The target was the glycine cleavage H-protein from Aerococcus: MEKVYTDNGLWLTQTADKQVIIGLSKAGQEEFGDISFINYLVDQDLVAGEAFVSIEAEKAVTDILAPLSGKLVGKNEKAEGTPTDLNSDKDNLNWLVAVEPSSAFDPTTFKPEETK

The starting binder was a nanobody of 125 residues: QVQLVESGGGSVQAGGSLRLSCAASGKIGSMDSLGWFRQAPGKEREGVAALRVGSGSTYYADSVKGRFTVSLDNAKNTVYLQMNSLKPEDTALYYCAAVKQKGVDPLNPEWYDYWGQGTQVTVSA

Computed backbone of the complex, before any changes:
């Protein structure tokens, strides 16, 4: 599935098993700069509009709001040890969470391309 | 930490069947996902079939649903791909792959860490 985007610097894609992977988009990377620390604020669930992760970066410390609700099925634990992975252009490095969405994922509610 | 070796490829006429095997050198049961991928000449590598080890759930590309079956024999440390009703479009180099990390897209090759060398499948009209 092609990626869709939020205004707050995230990409989303749906997996073959209908999970949604959420990661840090190029726009988000440029907004924050070099990332030095990531702290997950949730363990079990994402709630749309509530913060799920805190990023310490060159330009700011930012709590990022969840773009959808669902059950958390994965966190990028490697990035907790190596936060610079989040500045990579590779999806398998810059991802943040994998989610089982609480309702069917509708990519049309997100942007088909990044904007700043 | 895991080595994967595919076998069972070959040439077959359309409508035929092949069974691919992927023998592993490390504990394949400790992986999150196991998958079969293929690459035809001039095309990018694409997901064919995958299995989540913990749940046993299987996932298939739309182009192979109902024709291909992925399975795991944990005792033999081997992953299989049964390919039935083969078509010329199935001609490709087939790879076995594995990944330990949770939260992966099981049919997306970018998420997989361990790869075999590939085995050729050729389907003639």
């Amino acid at each position: 599935m092609e990626k869709v985007y939020t205004d707050n610097g995230l990409w989303l894609t749906q997996t073959a098993d209908k999970q949604v992977i959420i990661g840090l988009s190029k726009a988000g990377q440029e907004e924050f700069g070099d990332i030095s620390f990531i702290n997950y604020l949730v363990d079990q669930d994402l709630v749309a509009g509530e913060a799920f992760v805190s990023i310490e970066a060159e330009k700011a410390v930012t709590d990022i709001l969840a773009p959808l609700s669902g059950k958390l099925v994965g966190k990028n634990e490697k990035a907790e040890g190596t936060p610079t992975d989040l500045n990579s252009d590779k999806d398998n490095l810059n991802w943040l969470v994998a989610v089982e969405p609480s309702s069917a994922f509708d990519p049309t509610t997100f942007k088909p391309e990044e904007t700043k | 930490q895991v080595q994967l070796v595919e076998s069972g490829g070959g040439s077959v006429q359309a409508g035929g069947s092949l069974r691919l095997s992927c023998a592993a050198s490390g504990k394949i049961g400790s992986m999150d996902s196991l998958g079969w991928f293929r690459q035809a000449p001039g095309k990018e590598r694409e997901g064919v079939a995958a299995l989540r080890v913990g749940s046993g759930s299987t996932y298939y590309a739309d182009s192979v649903k109902g024709r291909f079956t992925v399975s795991l024999d944990n005792a033999k440390n081997t992953v299989y791909l049964q390919m039935n009703s083969l078509k010329p479009e199935d001609t490709a180099l087939y790879y076995c792959a594995a990944v330990k990390q949770k939260g992966v897209d099981p049919l997306n090759p970018e998420w997989y860490d361990y790869w075999g060398q590939g085995t050729q499948v050729t389907v003639s009209a």

The site on the target took in strand residues Thr15, Gln19, Ile21, Val73, Gly74, Lys75 and Ala98, loop residues Ala16, Asp17, Asn76 and Trp95, and helical residues Glu77, Lys78, Asp91 and Asn92. Numbering here runs sequentially along each chain, not by an antibody scheme. All structures and outcomes were computed, with predictions rather than assays deciding each comparison.

Let's start with Gln101Ile and Leu107Arg, both in the binder's CDR3. Together they were predicted to hurt binding. One removed an amide and the other added a positive charge, but neither this variant nor the starting design could be placed reliably on the target, so contacts offered no explanation.

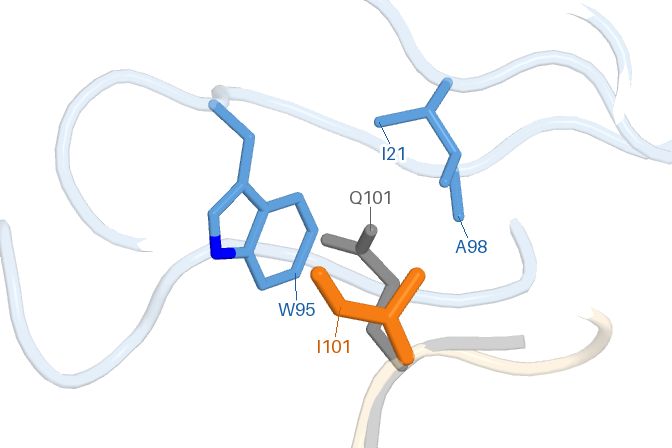
Gln101Ile near target Ile21, Trp95 and Ala98, with the old binder laid onto the new pose, the old side chain gray, the new one orange and target residues blue. Dashes in these pictures mark polar contacts in a single prediction; a bond that most other predictions lack is treated as absent in the text.

When the binder took on Gly103Trp and Trp111Leu, its predicted engagement was impaired. This step put bulk on a flexible CDR3 glycine and removed an aromatic ring farther along the loop. The binding geometry stayed uncertain, and neither mutation could be singled out.

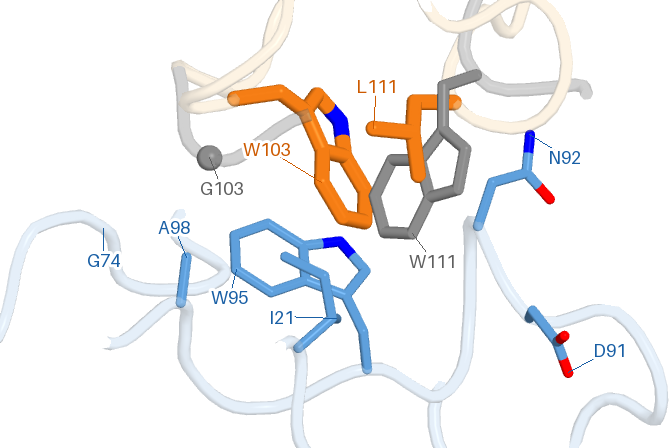
Gly103Trp and Trp111Leu with target Ile21, Gly74, Asp91, Asn92, Trp95 and Ala98.

Next came Gln101Trp and Asp105Gln, and computed affinity worsened. CDR3 gained a large ring and lost a negative charge without finding a well-defined position on the target.

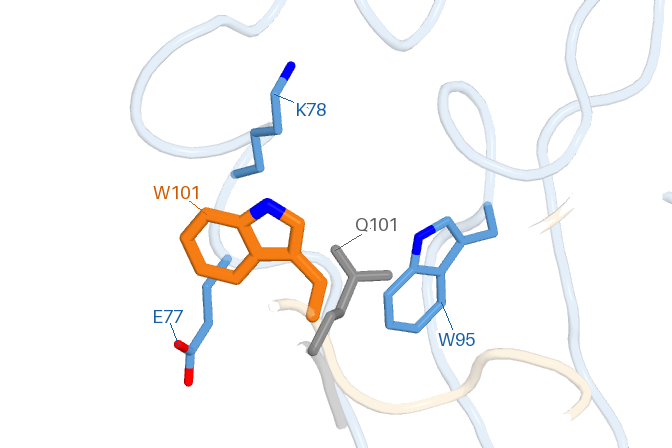
Gln101Trp beside target Glu77, Lys78 and Trp95.

The Pro106Tyr variant was expected to bind more weakly than the starting design, still the best design so far. Tyrosine lifted proline's constraint on the CDR3 backbone and supplied an aromatic face, but again there were no trustworthy contacts to interpret.

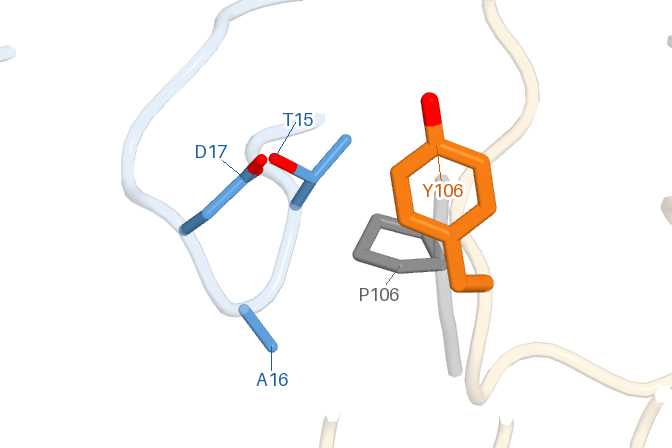
Pro106Tyr near target Thr15, Ala16 and Asp17.

Now consider Tyr59Glu, in CDR2, together with Pro106Tyr. This pair was predicted to help binding greatly, and both mutations were carried forward. The previously unsettled nanobody now had a clear pose, with its Glu59 against target Ala16 and its Tyr106 against target Asp17. Since Pro106Tyr alone had done worse, Tyr59Glu made the difference in that background, although it was never tried by itself. Simple packing against an alanine did not explain why glutamate should help so much.

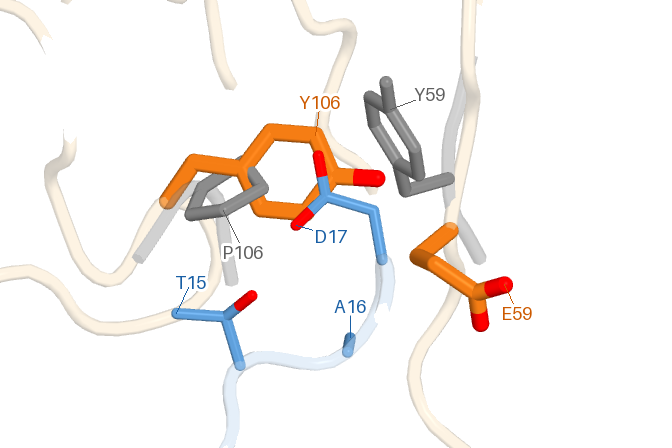
Pro106Tyr and Tyr59Glu with target Thr15, Ala16 and Asp17.

With Arg52Asp and Lys102Trp added to that design, modelled engagement was severely impaired. Arg52, in the binder's CDR2, had formed a salt bridge with target Asp17 and a hydrogen bond to target Gln19, while Lys102 in CDR3 had only grazed target Val73, Gly74 and Trp95. The variant no longer docked convincingly. Putting an acid opposite Asp17 was a plausible cause, though the bulky tryptophan could have contributed.

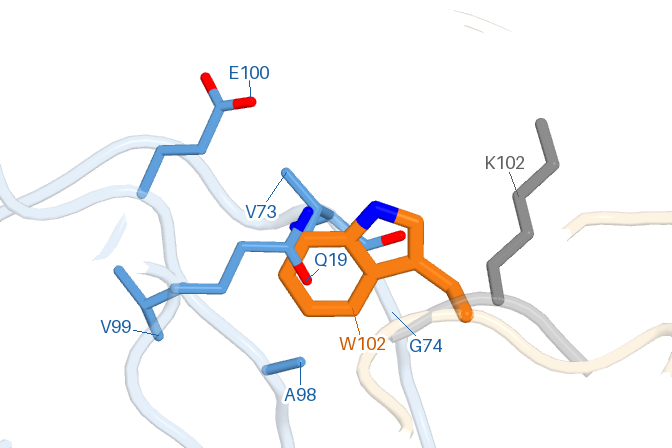
Lys102Trp, with the variant laid onto the earlier pose, among target Gln19, Val73, Gly74, Ala98, Val99 and Glu100.

The next step brought Arg52Asn and Gly103Pro. Predicted affinity worsened sharply, and the pose became uncertain. Asparagine can form hydrogen bonds, but it lacks the reach and charge that arginine had offered target Asp17. Binder Gly103 had brushed target Gln19, Ile21, Val73 and Ala98, and proline there may also have distorted the loop.

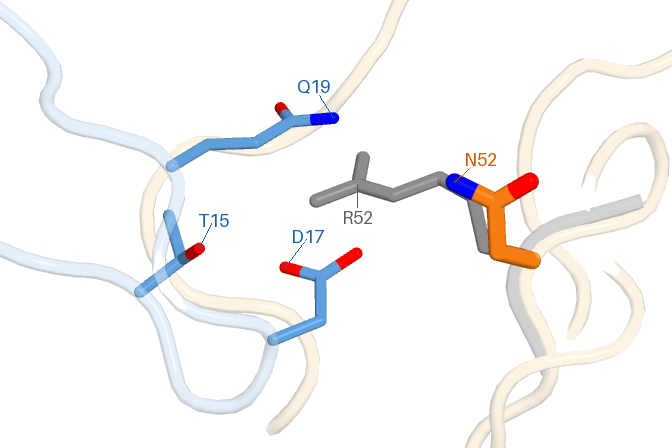
Arg52Asn, superposed on the earlier pose, with target Thr15, Asp17 and Gln19.

The variant with Arg52Tyr and Trp111Tyr was expected to bind far more weakly than the best design so far. Binder Trp111 had rested against target Ile21, Asp91, Asn92 and Trp95, a patch that a smaller ring might cover less well. Tyrosine at binder position 52 also could not supply the salt bridge. With no dependable pose, the two effects could not be separated.

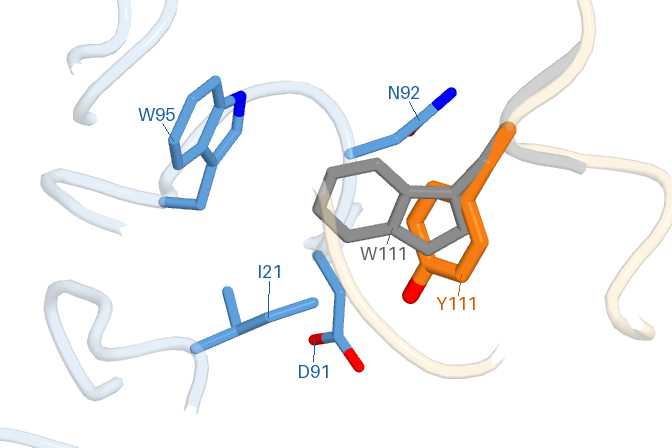
Trp111Tyr, superposed on the earlier pose, with target Ile21, Asp91, Asn92 and Trp95.

Let's turn to Val99Ile and Lys102Thr, which were predicted to hurt binding badly. In CDR3, Val99 had made no consistent contact with the target and Lys102 only glancing ones, yet the defined pose was lost. The contacts did not account for this, and an effect on loop shape was only a possibility.

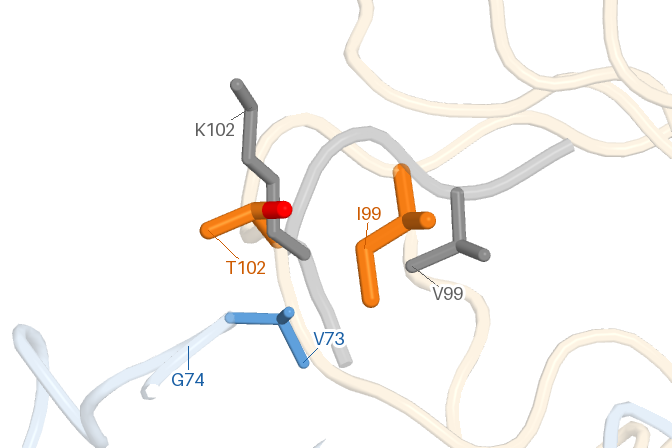
Lys102Thr and Val99Ile with target Val73 and Gly74.

Once the binder carried Arg52Ala and Tyr106Asp, its computed engagement was greatly impaired. Both original side chains had met target Asp17, one by charge pairing and the other by packing, and the variant could not be placed with confidence. Removing a positive partner while bringing in an acid probably suited that carboxylate poorly.

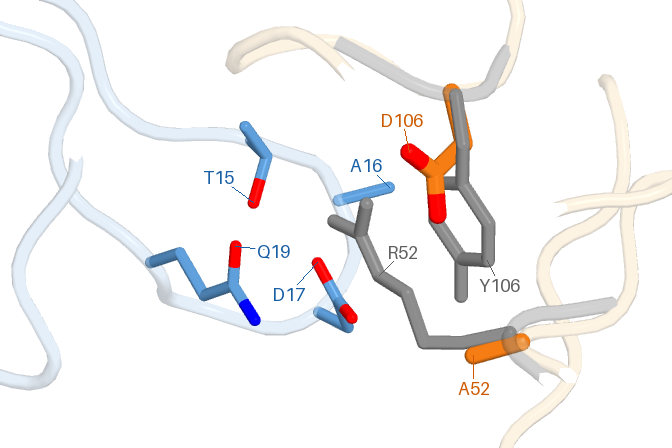
Arg52Ala and Tyr106Asp, laid onto the earlier pose, with target Thr15, Ala16, Asp17 and Gln19.

Then came Glu59Phe alone, and predicted affinity fell steeply. The binder's glutamate had lain against target Ala16, whereas the phenylalanine variant had no reliable placement. The loss belonged to this one mutation in this background, though that modest contact gave little clue to the reason.

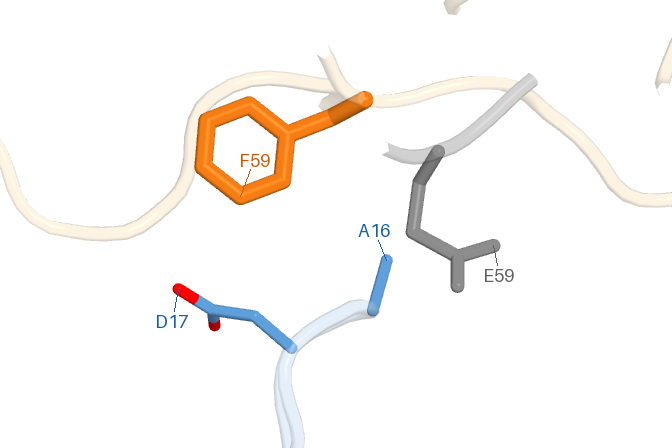
Glu59Phe near target Ala16 and Asp17.

The variant combining Ser57Thr and Gln101Asp was expected to show much weaker binding. In CDR2, Ser57 had just reached target Asp17. In CDR3, Gln101 had hydrogen-bonded to the backbone of target Lys75 and leaned on target Trp95. Aspartate is shorter and has no amide to donate a hydrogen bond, which may have mattered, but the new pose was too uncertain to tell.

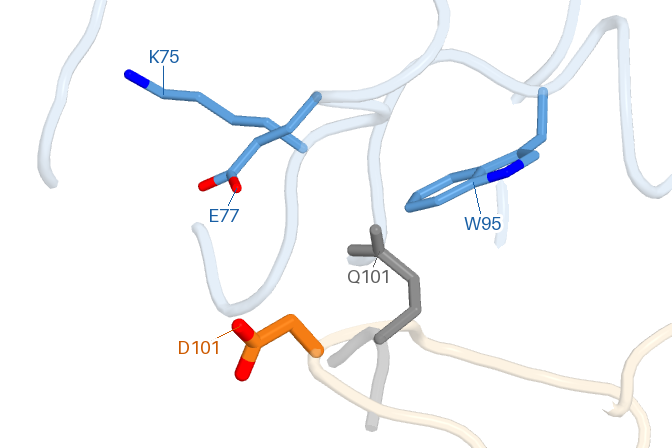
Gln101Asp with target Lys75, Glu77 and Trp95.

Now take Leu107Ala. It was predicted to help binding greatly, and it joined Glu59 and Tyr106 in the best design so far. Neither leucine nor alanine at this CDR3 position kept a steady contact with the target, so direct contacts did not explain the gain. Perhaps the smaller side chain let the loop settle more comfortably and present its neighbours better.

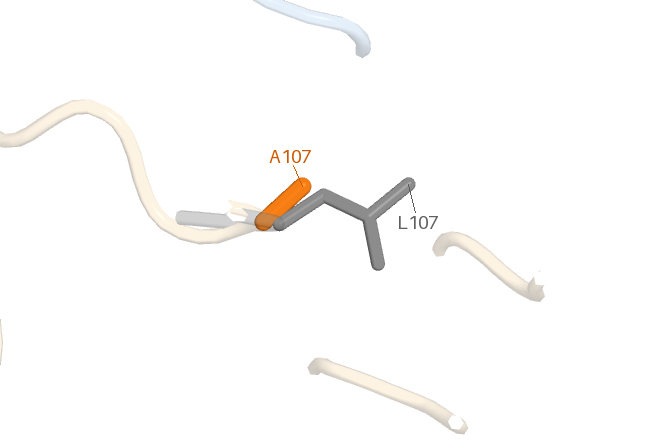
Leu107Ala, with no target residue near enough to be drawn.

When that design took on Arg52Pro and Tyr106Glu, its predicted engagement was heavily impaired. Binder Pro52 still touched target Asp17, but the salt bridge and the hydrogen bond to target Gln19 were gone. Binder Glu106 placed a negative charge close to the same aspartate, where a ring had packed before. Farther away, binder Gln101 lost its hydrogen bond to the backbone of target Lys75. Trading attraction for repulsion at Asp17 probably unsettled the wider interface.

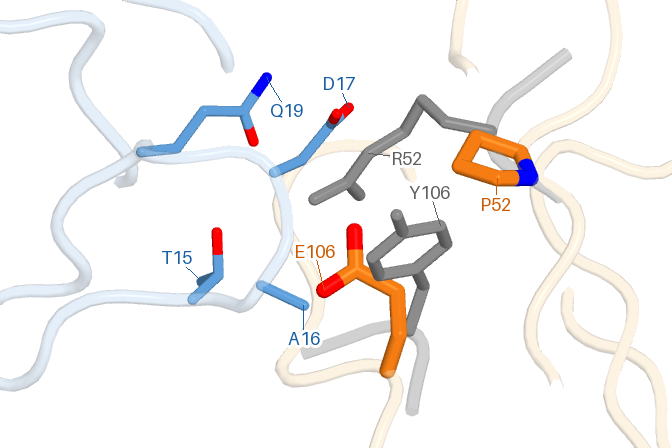
Tyr106Glu and Arg52Pro with target Thr15, Ala16, Asp17 and Gln19.

The following step paired Glu59Phe with Tyr106Phe. Computed affinity improved, and both were kept. Binder Phe59 lay against target Ala16, as the glutamate had, while Phe106 covered target Ala16 as well as Asp17. Binder Ser57 also came to pack against Asp17. Two nonpolar rings may have fitted this target loop more snugly. Yet Glu59Phe alone had been strongly unfavorable earlier, so its effect seemed to depend on Phe106, Ala107 or both, and neither new mutation could take sole credit.

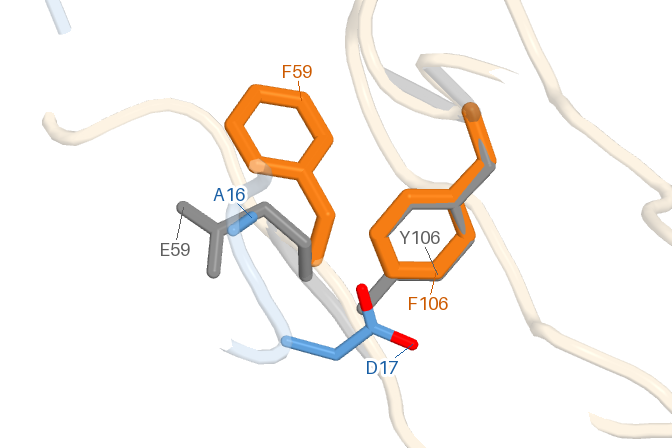
Tyr106Phe and Glu59Phe beside target Ala16 and Asp17.

The variant with Ser55Asn and Val104Pro was expected to bind far more weakly than the best design so far. In CDR2, Ser55 had skimmed target Asp17, and asparagine held no steady contact. In CDR3, proline grazed target Thr15 and Ile21 just as valine had, but binder Gln101 lost its hydrogen bond to the backbone of target Lys75. Proline may have shifted the loop, although it was not tested alone.

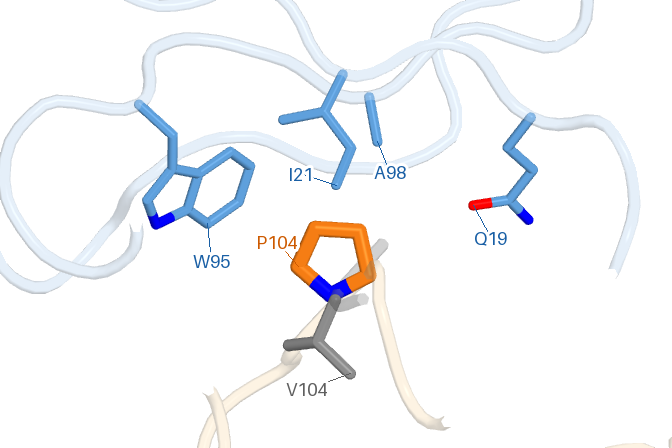
Val104Pro with target Gln19, Ile21, Trp95 and Ala98.

The best design overall carried Tyr59Phe, Pro106Phe and Leu107Ala, and was predicted to bind far better than the start, through a confidently modelled interface: QVQLVESGGGSVQAGGSLRLSCAASGKIGSMDSLGWFRQAPGKEREGVAALRVGSGSTFYADSVKGRFTVSLDNAKNTVYLQMNSLKPEDTALYYCAAVKQKGVDFANPEWYDYWGQGTQVTVSA

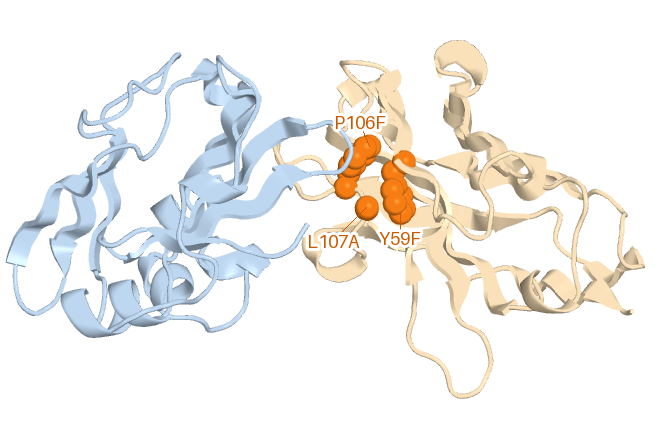
The whole final complex, with the target pale blue, the binder pale orange and side chains that differ from the start as orange spheres.

Taken together, the predictions favored a binder that met the target's Ala16 and Asp17 loop with a positive charge and close packing. Binder Arg52 paired with target Asp17 and hydrogen-bonded to target Gln19, while binder Ser57, Phe59 and Phe106 packed around the loop. The preference at binder position 59 depended on context, with phenylalanine favored only alongside Phe106 and the small Ala107.

Across the rest of the site, the favored design used a long amide and a broad aromatic ring. Binder Gln101 hydrogen-bonded to the backbone of target Lys75 and Glu77 and rested on target Trp95. Binder Trp111 covered target Ile21, Asp91, Asn92 and Trp95, and binder Glu110 added a backbone hydrogen bond to target Asn92.

The predictions argued against replacing binder Arg52, Gln101 or Trp111, against an acid at position 106, and against proline at 103 or 104, though all those changes came paired with another mutation. The clearest gain from a single mutation favored alanine over leucine at binder position 107, just outside the contact surface.